The starting design was a 116-residue nanobody (VHH) for which no reliable position on the target could be predicted. The target was a putative beta-lactamase-inhibitor-like PepSY-like domain-containing protein from Cytophagales, possibly represented here by a single domain.

Target sequence: MKRQLFTSLVGMLTLATVSFAQTGSVPAAAKSTFAKLYPSATGPKWDGEDGGYEASFKDKGKTMSLLFDAKGQLKETETDIAVLELPAAVRDYVAKQMPGKKIKEAAIIVDAAGVKKYEAEVGGKDLMFSVDGKLIK

Starting nanobody: QLQLVESGGGLVQAGGSMRLSCAASGTISNYAMGWHRQAPGKQRELVAKILAVVTDYDDSVKGRFTISRDNTKNTVYLQMNSLKVEDTAVYYCAALDLSNPDKEYWGQGTQVTVSS

Backbone model:
């Protein structure tokens, strides 16, 4: 799953400069933490996003990403999962609320506090769900 | 400085179970925690790690070992089931500060010996 950069029309000067600055300066602390957590992962791809810096990589055949804040602190871990590994409540929500659309990709997301969420890509959009299948956004 | 003290090691028959504990001297909620092991004449290898609730295991222990953490007790556990002679090693608890990766802490280790 690919995260898309958000662009906002609020103040052309500020949003353009923030986006480029985040892309051009991955914190050393983020790189060091990644290397210690996943020492066998090769060549992670780093992307700037609204809210931090994301390292995308594969570990033991699974696609994963780590989201770090501007200080290099780990905020989220995302791991791709099979669609059938989504909670039944999530799959039921999509079947009922978006008939004729299929879930193309799925992931589990865990934040720094340990809170789990599920992501499902449906109709070109990434939908977020709580563990009990409630849509978050 | 965070101090880590392992306990629960010892002698166990093959096929048996054992639970290791790692008591930390302070709050561990902001740390990635892990268990490593080193058999005689071999390099230290990662056995299991836990980031908040996300866990990873070495393939040789998957399905037999379970890592868990209790942040209210500042303690990390390794439940080891279906033990094999090749699991014989010194087991070390490790902590990585997720806010400051230069700060990595290790316990002194606890011996696990699996007899046939």

All structures and effects on binding described here were computed, and none was measured in a laboratory. Residues are numbered sequentially along each chain, without an antibody numbering scheme. Each step mutated the best design so far, called the baseline, and was compared with it.

## Step 1: V53I and V54T

Together, the CDR2 mutations V53I and V54T made predicted binding much stronger. The nanobody now adopted a defined pose, with its I53 resting against the target strand residues V110 and K116, while its T54 only grazed target T77 and V110. The larger isoleucine may have supplied a useful nonpolar contact, but neither mutation was tested alone. Both entered the baseline.

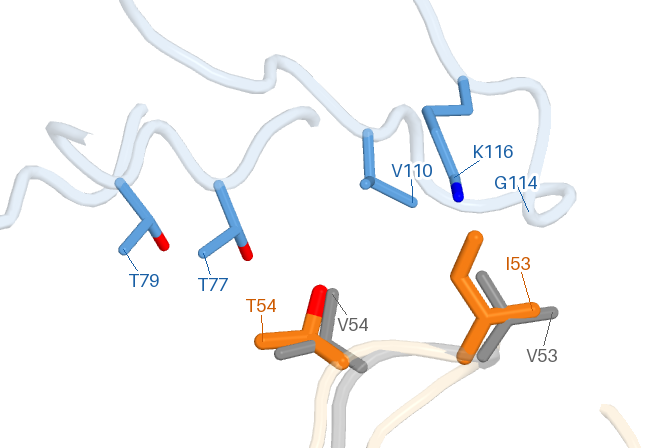
V53I and V54T, with old side chains in gray, new ones in orange, and target T77, T79, V110, G114 and K116 in blue. Here and below, any dashes link polar atoms that lie close in one sampled model; the text counts only contacts that most of the models share.

## Step 2: Y57D

For modelled binding, Y57D in CDR2 was highly detrimental. The tyrosine had made only marginal contact with target K60, yet with aspartate the nanobody could no longer be placed reliably. So small a contact did not explain the loss. The binder kept Y57.

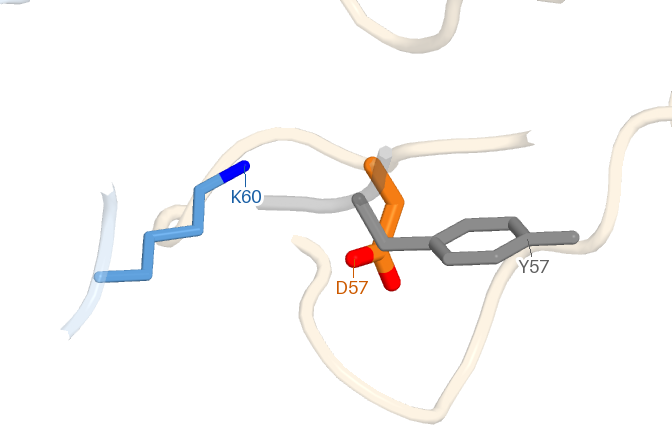
Y57D beside target K60.

## Step 3: L51I

The binder with L51I in CDR2 was predicted to outbind the baseline. Leucine had lain against target helix residue L37, whereas isoleucine reached both L37 and the adjoining loop residue Y38. The two side chains are equal in size, so the different branching probably suited this hydrophobic patch better. L51I was carried forward.

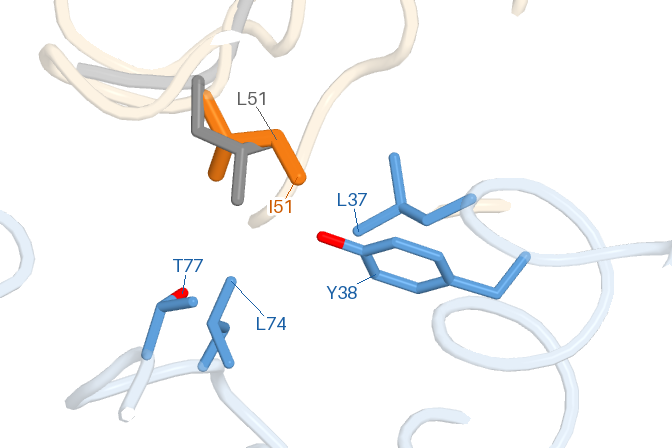
L51I with target L37, Y38, L74 and T77.

## Step 4: K103N

This step introduced K103N in CDR3, and computed affinity rose relative to the baseline. The mutation removed a positive charge, but neither lysine nor asparagine touched the target consistently, so the contacts left the gain unexplained. K103N joined the baseline.

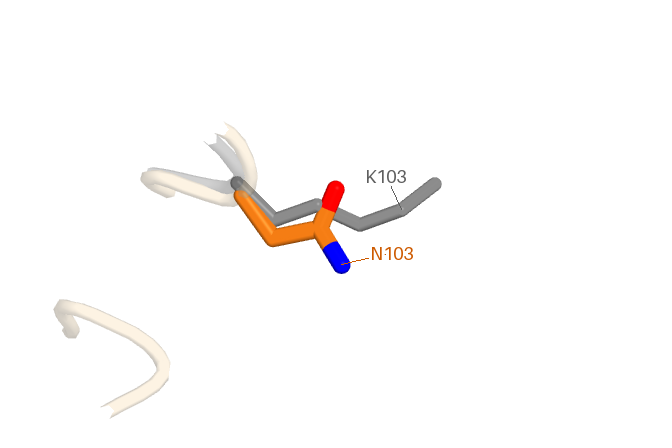
K103N, with no target residue near enough to be drawn.

## Step 5: L98K

L98K in CDR3 made predicted binding much weaker. Lysine preserved the leucine's packing against target L74 and added a backbone-to-backbone hydrogen bond with it, plus a hydrogen bond to the backbone of target A112. Binder S99 also gained contact with target Q73. These additions may have been outweighed by the cost of placing a charge where a hydrophobic side chain had fitted. The mutation was discarded.

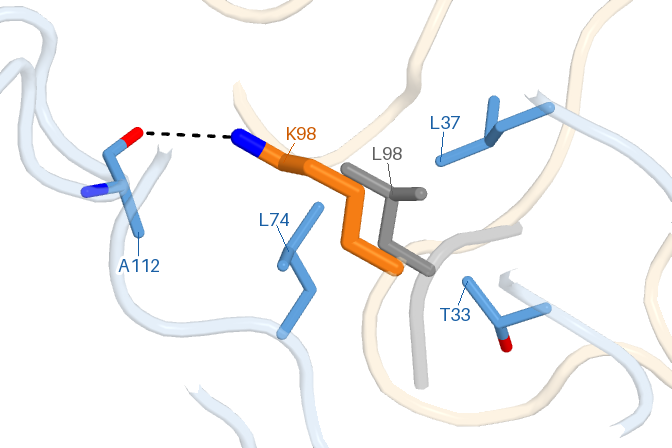
L98K among target T33, L37, L74 and A112.

## Step 6: Y57D and P101N

Pairing Y57D in CDR2 with P101N in CDR3 was strongly detrimental to computed binding. Binder position 57, which by now formed a backbone hydrogen bond to target K60, kept that bond. The proline's packing on target helix residues A29, S32 and T33 gave way to hydrogen bonds with the A29 backbone, S32 and T33, while the backbone bond to target K36 persisted. Losing the rigid nonpolar ring may have hurt, but Y57D had already been damaging alone, so the effect of P101N remained unknown. Neither was kept.

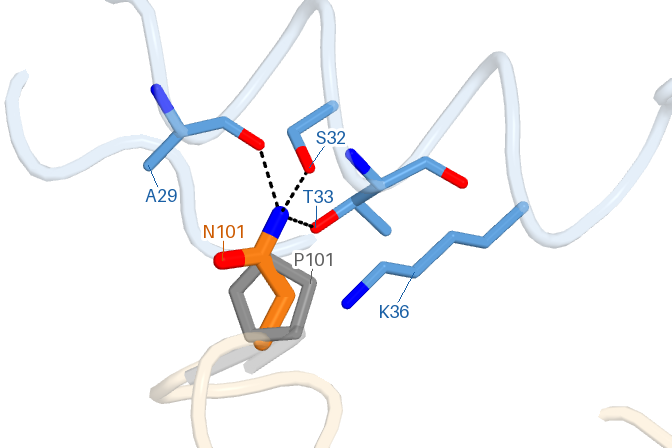
P101N with target A29, S32, T33 and K36.

## Step 7: Y57W

The binder with Y57W underperformed the baseline in the prediction. Tryptophan retained the backbone hydrogen bond to target K60, and binder S99 picked up a contact with target Q73. Nothing in these contacts accounted for the decline, and tyrosine stayed.

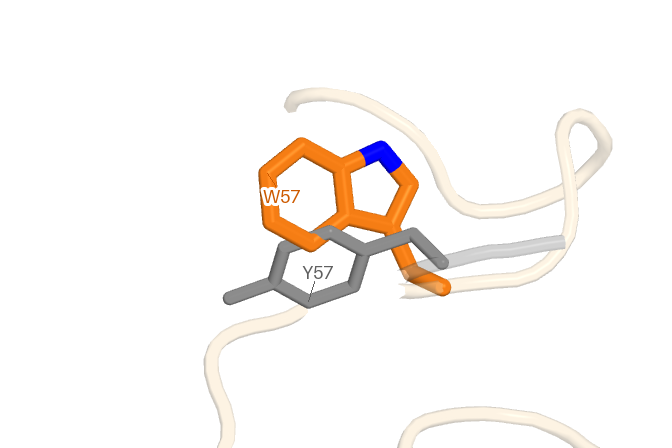
Y57W, with no target residue within drawing distance.

## Step 8: A52V and L96F

A52V in CDR2 was combined with L96F in CDR3, and expected affinity fell far below the baseline. Valine, like alanine, only brushed target V110, D111, A112 and G114, adding a light touch on A113. Phenylalanine kept the leucine's contacts with target K36 and L37 and extended to T33. Either larger side chain might have fitted poorly, but their effects could not be separated. Both were dropped.

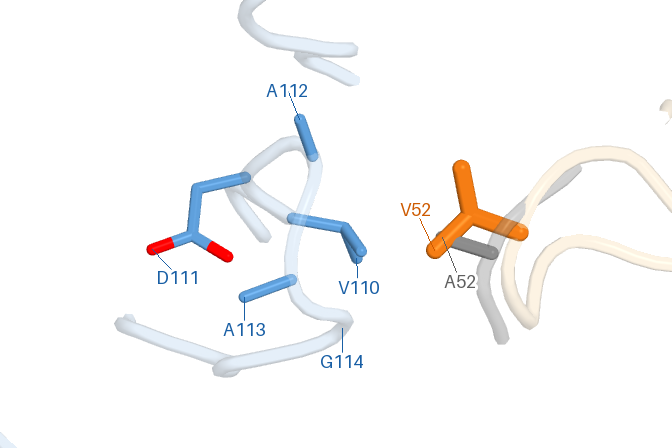
A52V near target V110, D111, A112, A113 and G114.

## Step 9: K49E

K49E in CDR2 made modelled binding far weaker. The lysine had hydrogen-bonded to the backbone of target L37 and lain against Y38, and with glutamate no dependable pose emerged. A glutamate side chain is shorter and, when charged, cannot donate a hydrogen bond to a backbone carbonyl, which plausibly explained the loss. The binder retained K49.

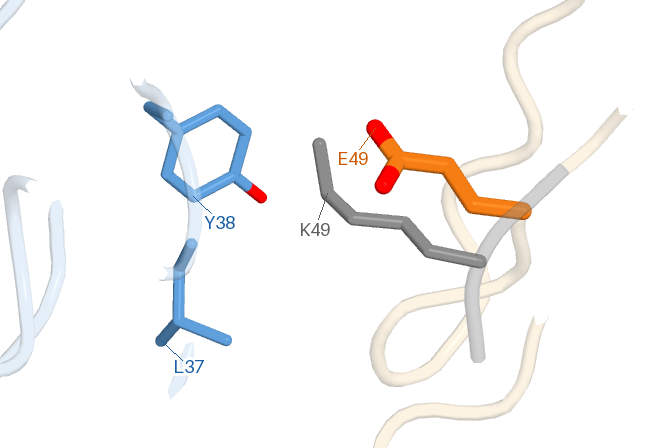
K49E beside target L37 and Y38.

## Step 10: L98N

For predicted binding, L98N was severely detrimental. Leucine had packed against target L74, whereas the asparagine variant had no well-defined placement. As with lysine, the result suggested that a polar side chain was a poor partner for this nonpolar spot. The baseline was unchanged.

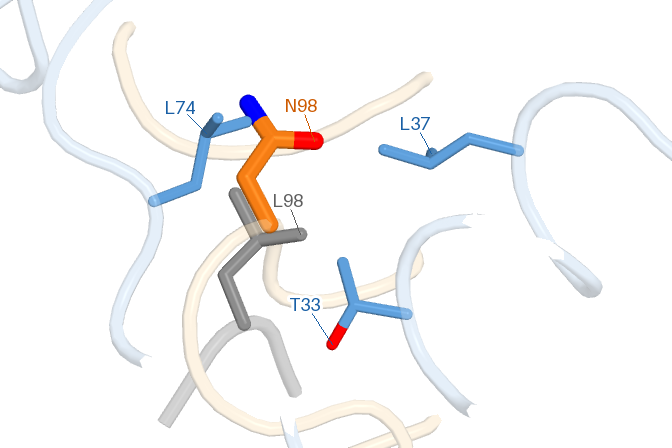
L98N with target T33, L37 and L74.

## Step 11: I51L

The binder with the reversion I51L was computed to underperform the baseline. Leucine still met target L37 but gave up the isoleucine's contact with Y38. This mirrored step 3 and supported the inference that reaching both target residues mattered. Isoleucine was retained.

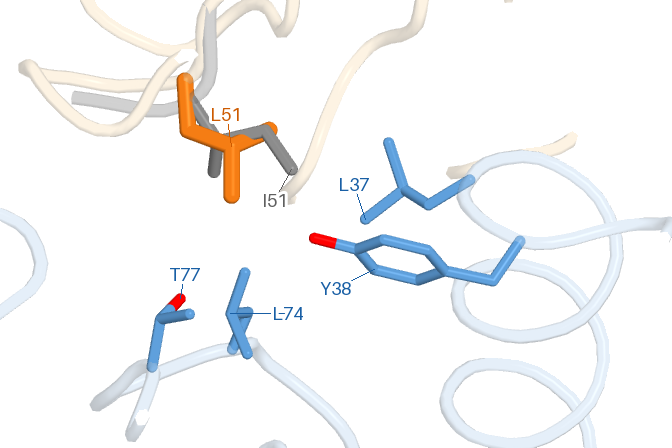
I51L with target L37, Y38, L74 and T77.

## Step 12: D102T

With D102T in CDR3, predicted affinity was lowered relative to the baseline. Both aspartate and threonine made only glancing contact with target K36, so the contacts offered no clear cause. A longer-range attraction between the acid and that lysine may have been lost. The mutation was not adopted.

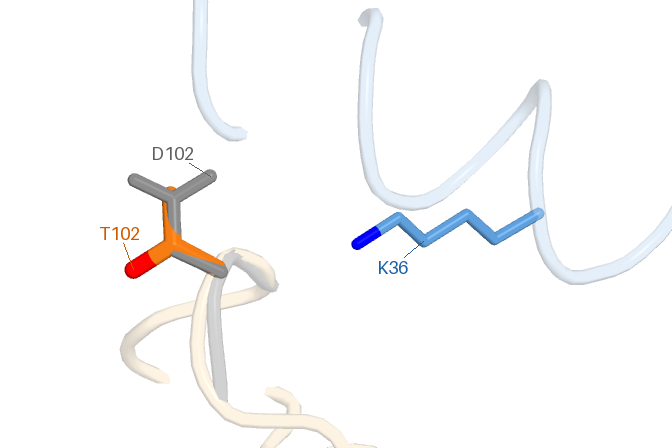
D102T near target K36.

## Step 13: A52R

A52R in CDR2 made computed binding stronger. Where alanine had merely skimmed target V110, D111, A112 and G114, arginine packed against the target loop residues L74 and A112 and hydrogen-bonded to the backbone of each. Its long stem and hydrogen-donating tip probably allowed it to bridge the two loops. A52R became part of the baseline.

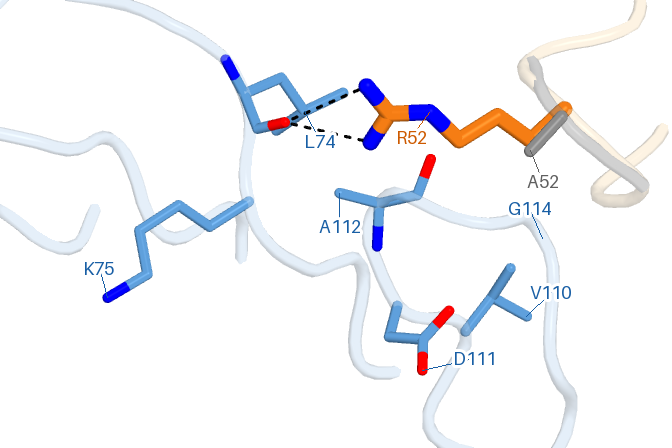
A52R among target L74, K75, V110, D111, A112 and G114.

## Step 14: I53Y

I53Y in CDR2 was very detrimental to modelled binding. Tyrosine maintained the isoleucine's contacts with target V110 and K116 and added G114. Elsewhere, binder L98 gained contact with target L37, but binder R52 stopped packing against target L74. The bulky ring may therefore have shifted the interface at its neighbour's expense. The binder kept I53.

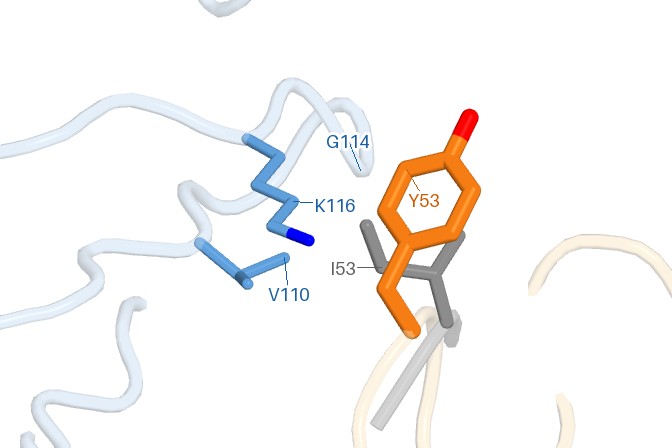
I53Y with target V110, G114 and K116.

## Step 15: R52T and D56Y

The binder with R52T and D56Y, both in CDR2, was predicted to fall far short of the baseline. Threonine kept only the packing on target A112, losing both of the arginine's hydrogen bonds and its contact with target L74. Binder D56 had formed a salt bridge with target K60 while lying near the like-charged D59, and tyrosine replaced these charge interactions with packing on both. Binder L98 also switched from target L74 to L37. The lost hydrogen bonds, the lost salt bridge or both could have been responsible. Neither mutation was retained.

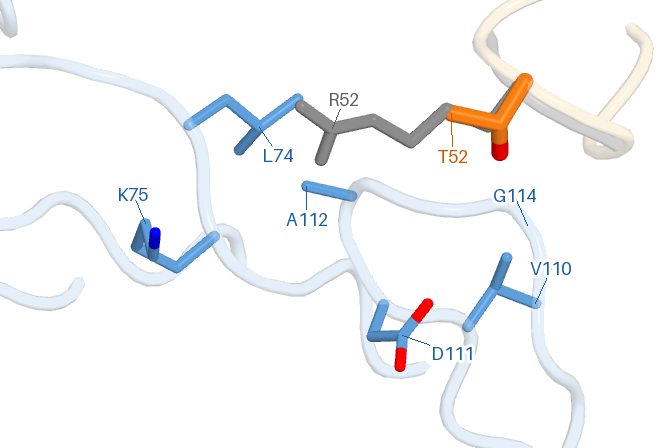
R52T among target L74, K75, V110, D111, A112 and G114.

## Step 16: Y57W

Y57W was tested again, now in a binder carrying R52, and expected affinity was neither appreciably raised nor lowered. Tyrosine only lightly touched target K60 in this baseline, while tryptophan made a backbone hydrogen bond to it. The contrast with step 7 suggested that the mutation's effect depended on the rest of the binder. Tyrosine remained.

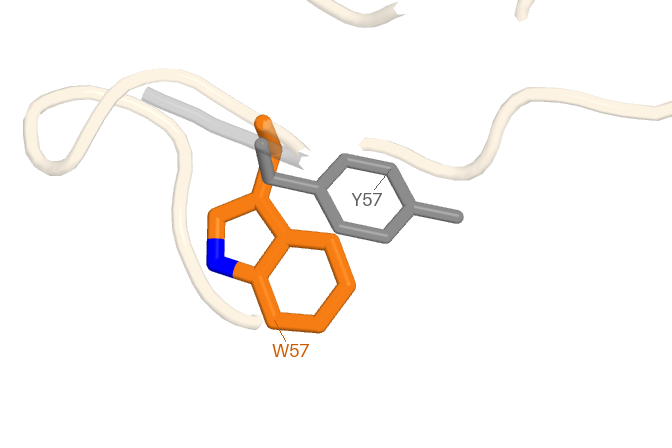
Y57W, with no target residue close enough to appear.

## Step 17: L98V

L98V made predicted binding weaker. Valine still rested against target L74, as leucine had, though its shorter side chain may have done so less snugly. The penalty was milder than those for lysine and asparagine on an earlier baseline, consistent with a preference for hydrophobic residues here. Leucine was kept.

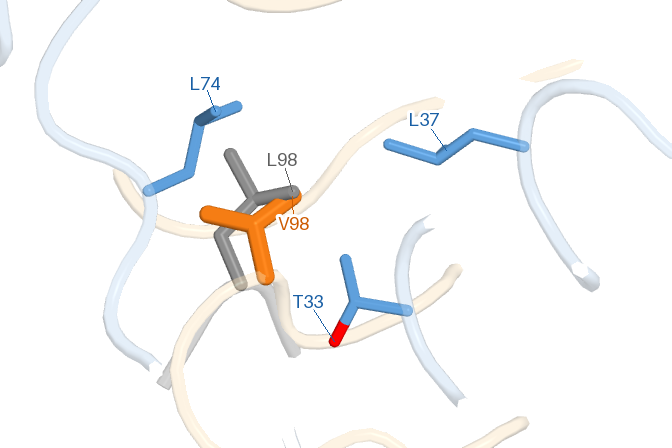
L98V with target T33, L37 and L74.

## Step 18: L96E

For computed binding, L96E in CDR3 was highly detrimental. Leucine had sat against target K36 and L37, and the glutamate variant could not be positioned with confidence. Although the target lysine offered an opposite charge, nonpolar packing against its stem and the adjacent leucine appeared to matter more. The mutation was rejected.

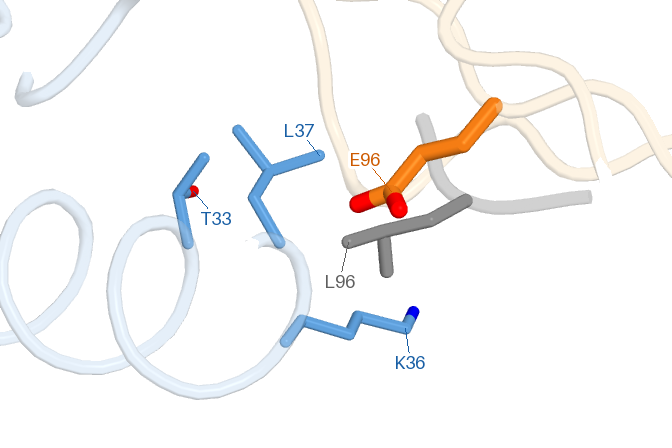
L96E beside target T33, K36 and L37.

## The final design and the target's preferences

The best design emerged from step 13 and carried L51I, A52R, V53I, V54T and K103N. It had a confidently modelled interface and was predicted to bind far better than the starting nanobody.

Final nanobody: QLQLVESGGGLVQAGGSMRLSCAASGTISNYAMGWHRQAPGKQRELVAKIIRITTDYDDSVKGRFTISRDNTKNTVYLQMNSLKVEDTAVYYCAALDLSNPDNEYWGQGTQVTVSS

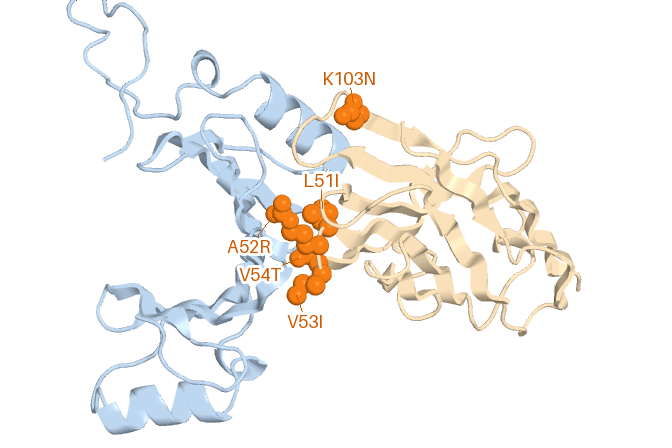
The final complex, with the target in pale blue, the binder in pale orange and the side chains that differ from the start as orange spheres.

In CDR2, the predictions favored medium-sized hydrophobic residues alongside long hydrogen-bond donors. Binder I51 covered target L37 and Y38, and binder I53 met target V110 and K116. Binder K49 bonded to the target backbone at L37, and binder R52 did so at L74 and A112. Binder D56 added a salt bridge to target K60, although its contribution was never isolated.

In CDR3, they favored leucine at binder position 96, against target K36 and L37, and at position 98, against target L74. Binder P101 lay on the target helix and binder E104 formed a salt bridge with target K36, but the former was never mutated alone and the latter not at all. Aspartate over threonine at binder position 102 and asparagine over lysine at 103 were preferred despite little or no contact.

The predictions argued against acidic residues at binder positions 49, 57 and 96, polar or shorter side chains at 98, and a bulky tyrosine at 53. Several disfavored variants gained contacts, so a suitable fit of shape and chemistry appeared to matter more than touching additional target residues.